Client: The target is ribosome recycling factor from Colwelliaceae.

Target sequence: MSAVCHILLPSFLRRAMRAFELKALVRTSGCELTRIGRSRNWRLTASREQMTTIIELVRDSEEETWQWLIKVLEQHRGSFTQQELQNLVQRNPEITVNELVNLANCTLAEARNAIDAHEWADD

Starting minibinder sequence: SRQRRQQEIALLQQFIAAFAASDVAEIERLLRENEHRPSEVVTFNAIFFKKFRRDGEAAKAKILQLQRNLLRQLQQ

A model of the two together, with the target as the first chain:
């Protein structure tokens, strides 16, 4: 069980076109997303895995006004452990080294190791 | 509205069935027929289809999980 992170999203709905769709996308990833009182600020509660899911979906949306959230989530998520990288490969078994580097912001060596480890474990 | 929500639930269930069957033609039909609709279901399933086209059968379990999360939210 991964620990959760509490992330402040200042002025969340004002930073994005189609903000209600972005809000729904975040919640669909399994996260808690709540407004802080009656302010413009929101709190996101997410595991590192859930943050990675949001990052993937936001990238796939190609909505440029949503991309700022990727940087916020990458900052709070931090680096992936080797086990977390192997879990990413397990969920995306045809992921390339470059795709994993971009997704997890890891080194080429770390990505190669995780992909190689999956191939051995899968067989 | 309640009617709108029921329509969104029904549409999502059609997408779920199409993805489960790997029925690319049906997924494309659903997206095309609803492309002008301002709908979270349509927006998200277009994103899920992009993932499916990229990752194939390996993506189905995650896509199903995301679709079920969305369904749960619509049913609240």

Consultant: All structures and binding effects here are computed predictions, not experimental measurements.

Client: What does E40D/L70T do to the binder?

Consultant: It underperforms the starting design, our reference, in silico. Binder Glu40 only grazes target Phe20 and Ala24, as Leu70 does target Thr28. The candidate has no reliable placement, and such light contacts do not explain the loss.

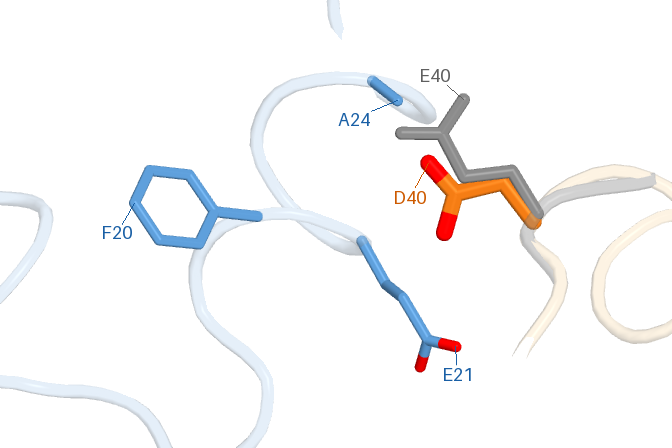
E40D overlaid on the earlier pose near target Phe20, Glu21 and Ala24, with the old side chain gray, the new orange and target residues blue. Each close-up shows one of several predicted models, with close polar atoms joined by dashes; some don't hold up in repeat predictions, and the text doesn't count them.

Client: And E40D/I47V?

Consultant: It comes out far behind in the prediction, with no dependable pose. Binder Ile47, on helix 3, rests against target Leu57, Asp60 and Ser61. Valine is a carbon smaller and may underfill that site, though E40D could also contribute.

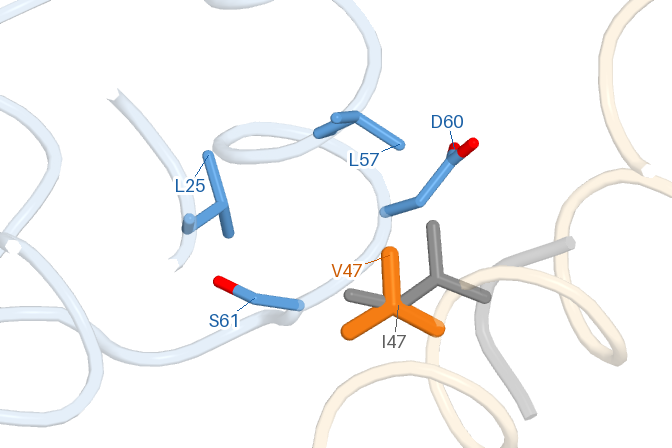
I47V beside target Leu25, Leu57, Asp60 and Ser61.

Client: What about K50H/N69H?

Consultant: This is predicted to impair binding severely. Binder Lys50 hydrogen-bonds to the backbone of target Asp60 and forms a salt bridge with Glu62, while Asn69, on binder helix 4, bonds to the backbone of target Thr28. Histidines may reproduce neither arrangement, but the new pose is too uncertain to tell.

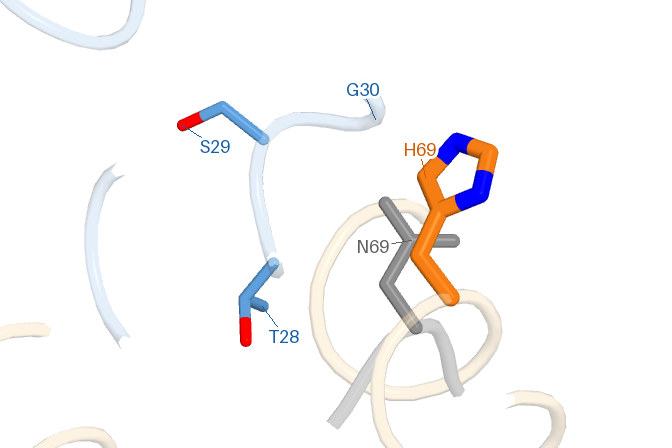
N69H near target Thr28, Ser29 and Gly30.

Client: How does S39Y/Q73M fare?

Consultant: It comes out ahead in the prediction and becomes the reference. Binder Gln73 hydrogen-bonds to target Thr28 and the Arg27 backbone; methionine trades those bonds for packing against both residues and Ala24. In the binder's loop, Ser39 brushes target Glu21, whereas tyrosine makes no lasting contact. That points to Met73 without isolating it.

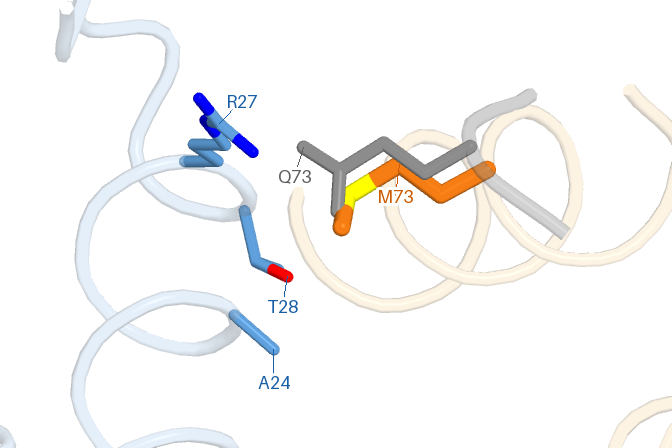
Q73M with target Ala24, Arg27 and Thr28.

Client: Then M73L alone?

Consultant: Leucine is predicted to improve binding and is carried forward. It stays against target Arg27 and Thr28 but leaves Ala24, so the contacts alone do not explain the gain. Perhaps the less flexible side chain costs less to hold in place.

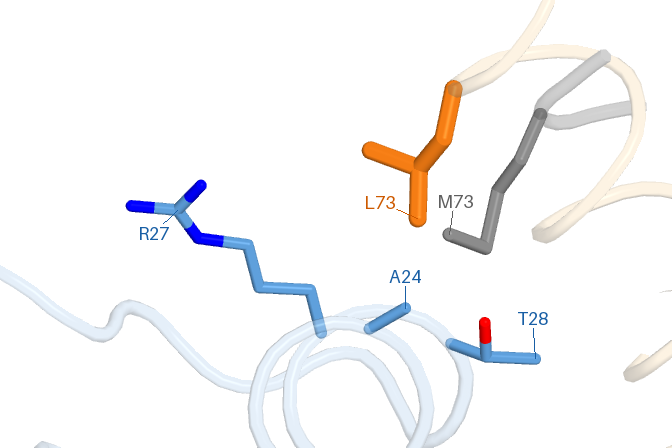
M73L with target Ala24, Arg27 and Thr28.

Client: What happens with E40V/K50H?

Consultant: It underperforms heavily in silico. Binder Val40 meets target Phe20, and binder Phe44 gains target Thr28, but His50 only skims target Asp60 and Glu62. Shorter and mostly uncharged, histidine loses lysine's hydrogen bond and salt bridge, which probably outweighs the added packing.

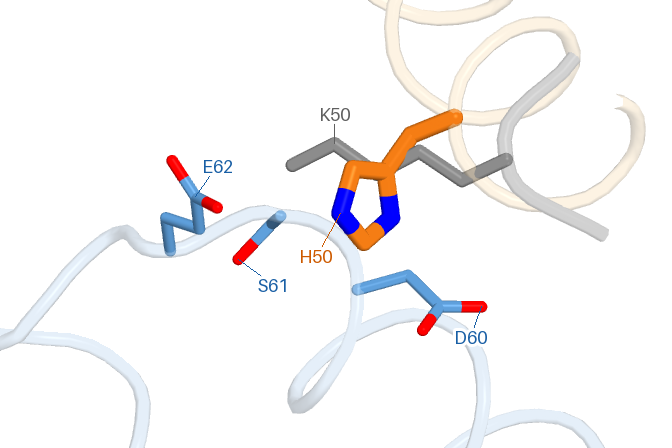
K50H near target Asp60, Ser61 and Glu62.

Client: And F44I/D55E?

Consultant: The pair is predicted to boost binding, giving a new reference. Like phenylalanine, binder Ile44 covers target Ala24 and Leu25. Binder Glu40 now settles against target Glu21 and Ala24, and Ile47 reaches target Leu25, although Lys50 loses its backbone bond. Binder Asp55 grazes target Arg91 and Asn92, whereas Glu55 approaches the target's similarly charged Glu56. The smaller Ile44 may seat the helix better, but neither substitution is tested alone.

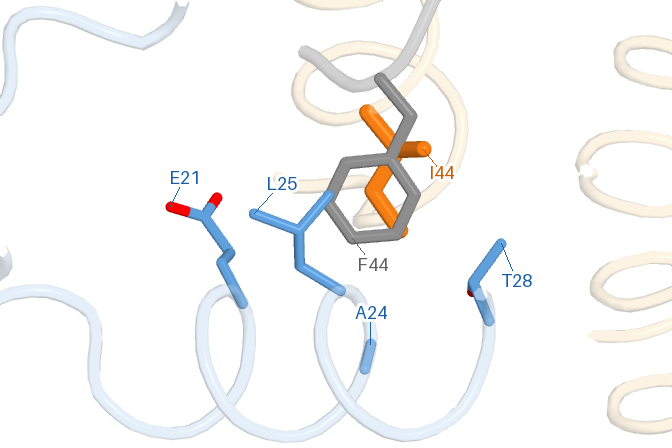
F44I among target Glu21, Ala24, Leu25 and Thr28.

Client: What comes of I47M/L73D?

Consultant: It is predicted to diminish binding sharply. Binder Met47 keeps target Leu25, Ser61 and Trp66 but loses Leu57 and Asp60, and binder Phe48 also leaves target Leu57. Asp73 replaces leucine's packing on target Arg27 with a salt bridge, which does not rescue the candidate.

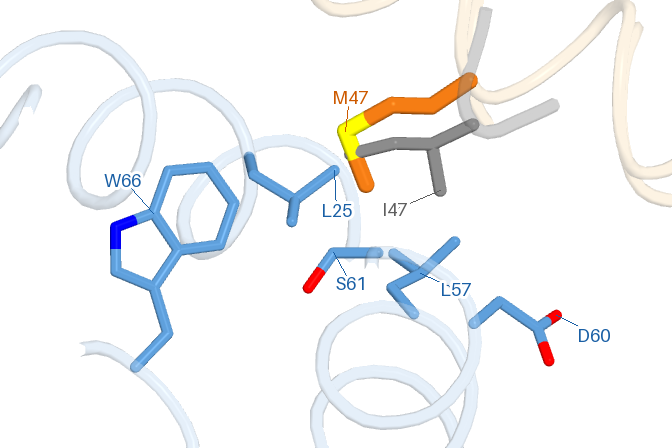
I47M among target Leu25, Leu57, Asp60, Ser61 and Trp66.

Client: And I47M by itself?

Consultant: It comes out behind in the prediction. The binder adopts a different pose, with Met47 against target Glu21 and Trp66, away from Leu25 and Leu57. Isoleucine's particular size and shape seem to suit that hydrophobic patch.

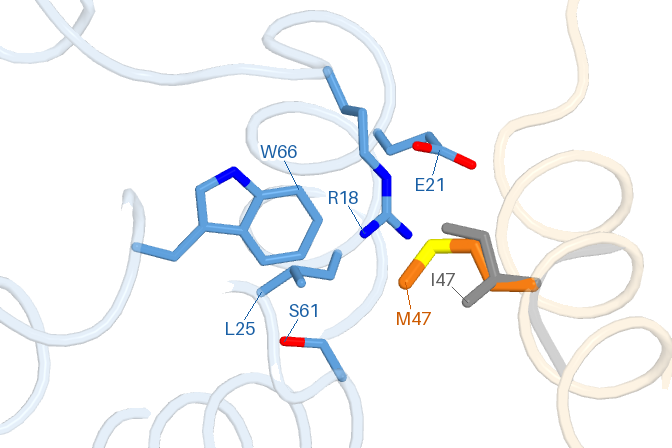
I47M, with the old binder overlaid on the new pose, near target Glu21, Leu25 and Trp66.

Client: How about N69T?

Consultant: It underperforms by a wide margin in silico. Binder Asn69 lies against target Thr28 and bonds to its backbone; threonine instead meets target Thr53 in an altered pose. Asparagine's amide probably has the reach and geometry to hold helix 4 in register.

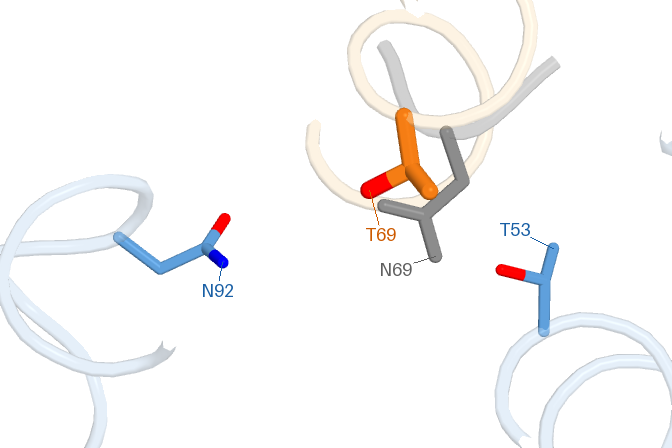
N69T, with the old binder overlaid on the new pose, near target Thr53 and Asn92.

Client: What does T43S/A46T do?

Consultant: The prediction hardly moves, so the reference stays. Binder Ser43 retains a hydroxyl and the hydrogen bond to target Glu21, but loses threonine's bond to Arg18. Binder position 46 makes no stable contact either way, and Lys51 gains a salt bridge to target Asp60 without net benefit.

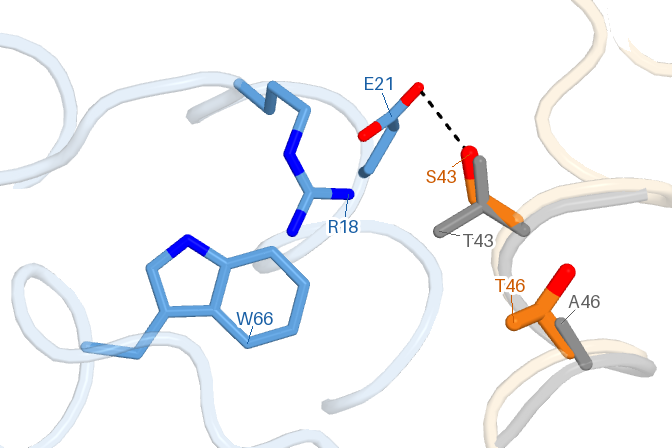
T43S/A46T with target Arg18, Glu21 and Trp66.

Client: And F48S/L66R?

Consultant: This is predicted to impair binding greatly. Binder Phe48 and Leu66 both cover target Leu57, with Leu66 also touching target Thr28 and Thr53. Serine loses contact and the pose shifts, while arginine keeps Leu57 and pairs with target Asp60. A salt bridge seems poor compensation for lost hydrophobic cover.

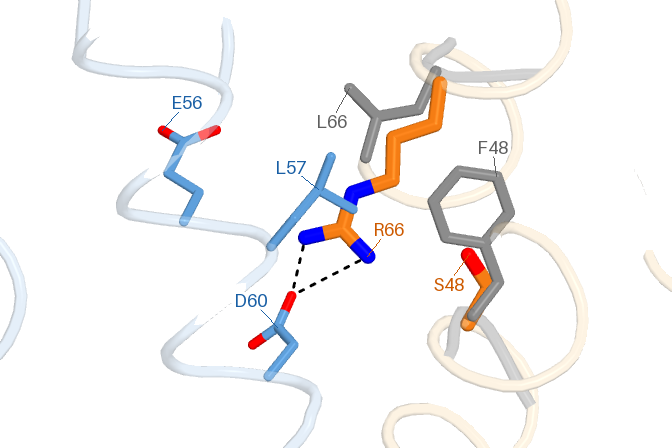
F48S/L66R, with the old binder overlaid on the new pose, near target Glu56, Leu57 and Asp60.

Client: What about E40N/I44L?

Consultant: It underperforms in silico. In a changed pose, binder Asn40 keeps target Ala24 but loses Glu21, and Leu44 keeps target Leu25 while exchanging Ala24 for Thr28. Leucine matches isoleucine in size, so branching may matter, though so might the lost charge at 40.

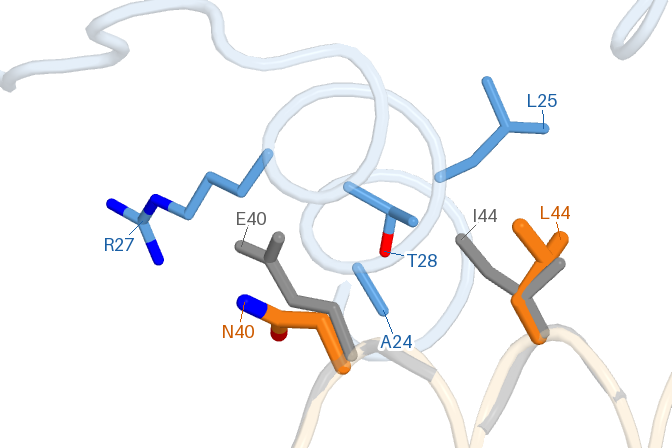
E40N/I44L, with the old binder overlaid on the new pose, near target Ala24, Leu25 and Thr28.

Client: How does K51Q/L73Q compare?

Consultant: It outperforms the reference in silico and replaces it. Binder position 51 trades a salt bridge with target Glu56 for a hydrogen bond to Asp60, and binder Lys62 takes up Glu56. The restored Gln73 still lies against target Arg27 and now bonds to the Ala24 backbone. Binder Lys50 regains its backbone bond, and Phe48 adds target Thr28. This reorganized polar network may explain the gain, which cannot be assigned to either substitution.

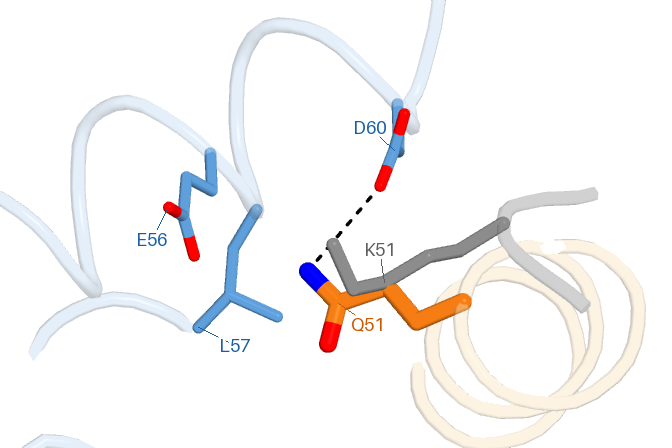
K51Q beside target Glu56, Leu57 and Asp60.

Client: And Y39R?

Consultant: Predicted binding is about the same, so tyrosine stays. Either side chain only brushes target Glu21 from the binder's loop, and arginine forms no salt bridge despite the opposite charge.

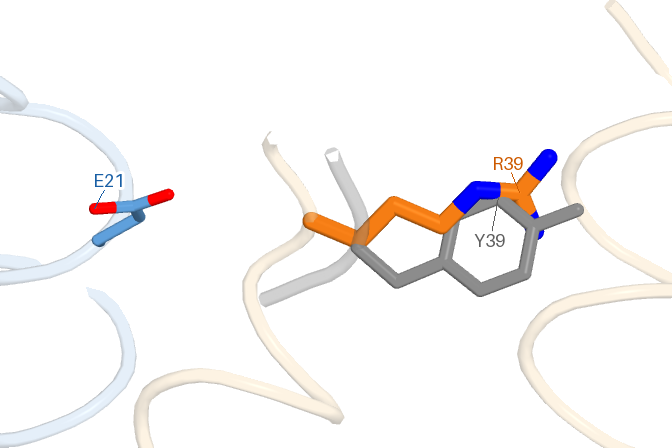
Y39R near target Glu21.

Client: What does R54G do?

Consultant: It is predicted to diminish binding. Binder Arg54 forms a salt bridge with target Asp60, which glycine cannot supply. Glycine also tends to loosen helices, so both effects may contribute.

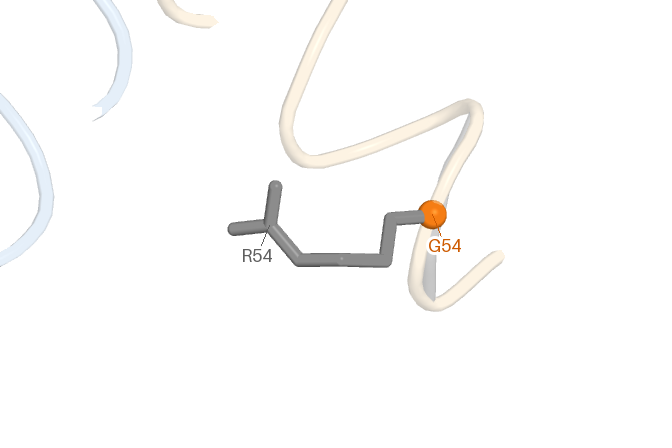
R54G, with the old binder overlaid on the new pose and no target residue close enough to draw.

Client: How about T43Q/L70A?

Consultant: It falls far behind in the prediction and cannot be placed reliably. In the reference, binder Thr43 bonds to target Glu21 and Leu70 leans on target Thr28. Alanine may be too small to maintain that packing, or glutamine too long for its site.

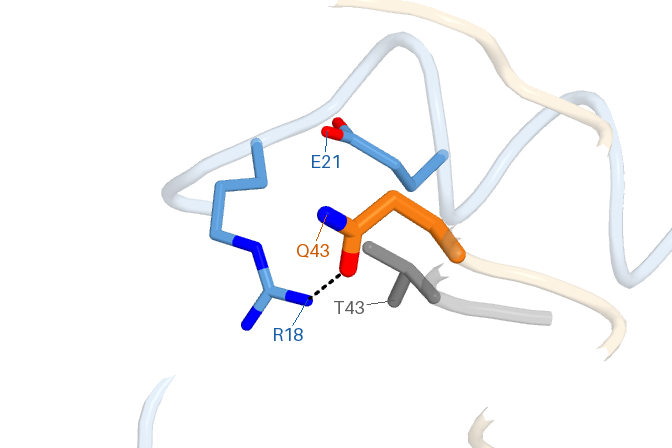
T43Q near target Arg18 and Glu21.

Client: And T43N/Q51N?

Consultant: It comes out level in the prediction and is not adopted. Binder Asn43 preserves the hydrogen bond and packing with target Glu21, while Asn51 bonds to target Glu56 instead of Asp60, apparently an even exchange.

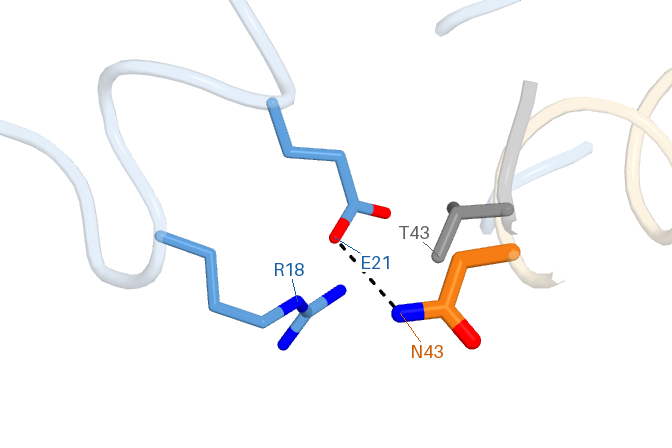
T43N near target Arg18 and Glu21.

Client: What about T43H?

Consultant: Predicted binding is essentially unchanged, and the reference stands. Binder His43 keeps the bond to target Glu21 and adds contact with Glu63 and Trp66, while binder Ile44 exchanges target Ala24 for Glu21. Touching more of the target brings no evident benefit here.

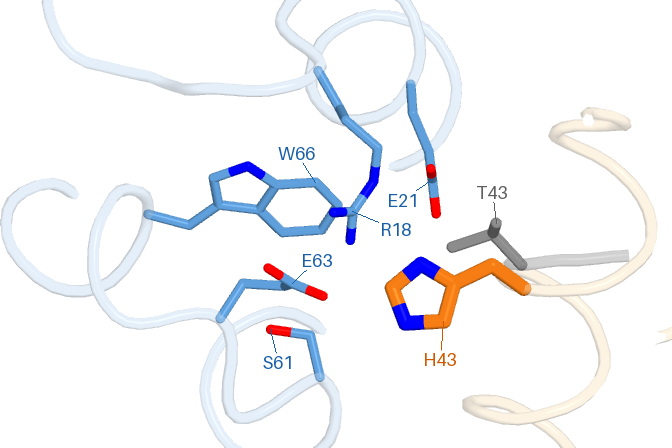
T43H among target Arg18, Glu21, Glu63 and Trp66.

Client: Which design is best overall?

Consultant: The K51Q/L73Q candidate, which comes out far ahead of the start in the prediction, with a confidently modelled interface. Its net substitutions are S39Y/F44I/K51Q/D55E, since position 73 returns to glutamine.

Final sequence: SRQRRQQEIALLQQFIAAFAASDVAEIERLLRENEHRPYEVVTINAIFFKQFRREGEAAKAKILQLQRNLLRQLQQ

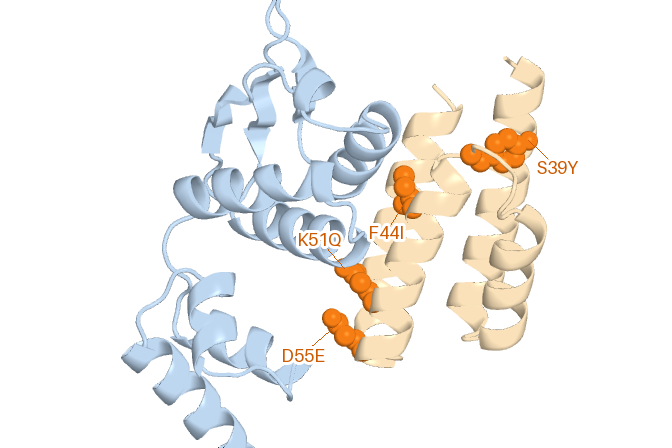
The final complex, with the target pale blue, the binder pale orange and side chains that differ from the start as orange spheres.

Client: So what does this target want from a binder?

Consultant: The predictions favor a hydrophobic center, with binder Ile44, Ile47, Phe48, Leu66 and Leu70 covering target Ala24, Leu25, Thr28 and Leu57. Around it, they favor binder Asn69 bonding to the target's Thr28 backbone, and positive Lys50 and Arg54 facing target Glu62 and Asp60, with a neutral amide at 51.

Binder position 43 accepts several hydrogen-bonding partners for target Glu21, position 39 seems permissive, and leucine or glutamine at 73 can lie against target Arg27. The predictions argue directly against methionine at 47, threonine at 69 and glycine at 54. Less certainly, because those substitutions come in pairs, they discourage histidine at 50, shrinking the hydrophobic residues at 47, 48 and 70, and trading packing for salt bridges at 66 or 73.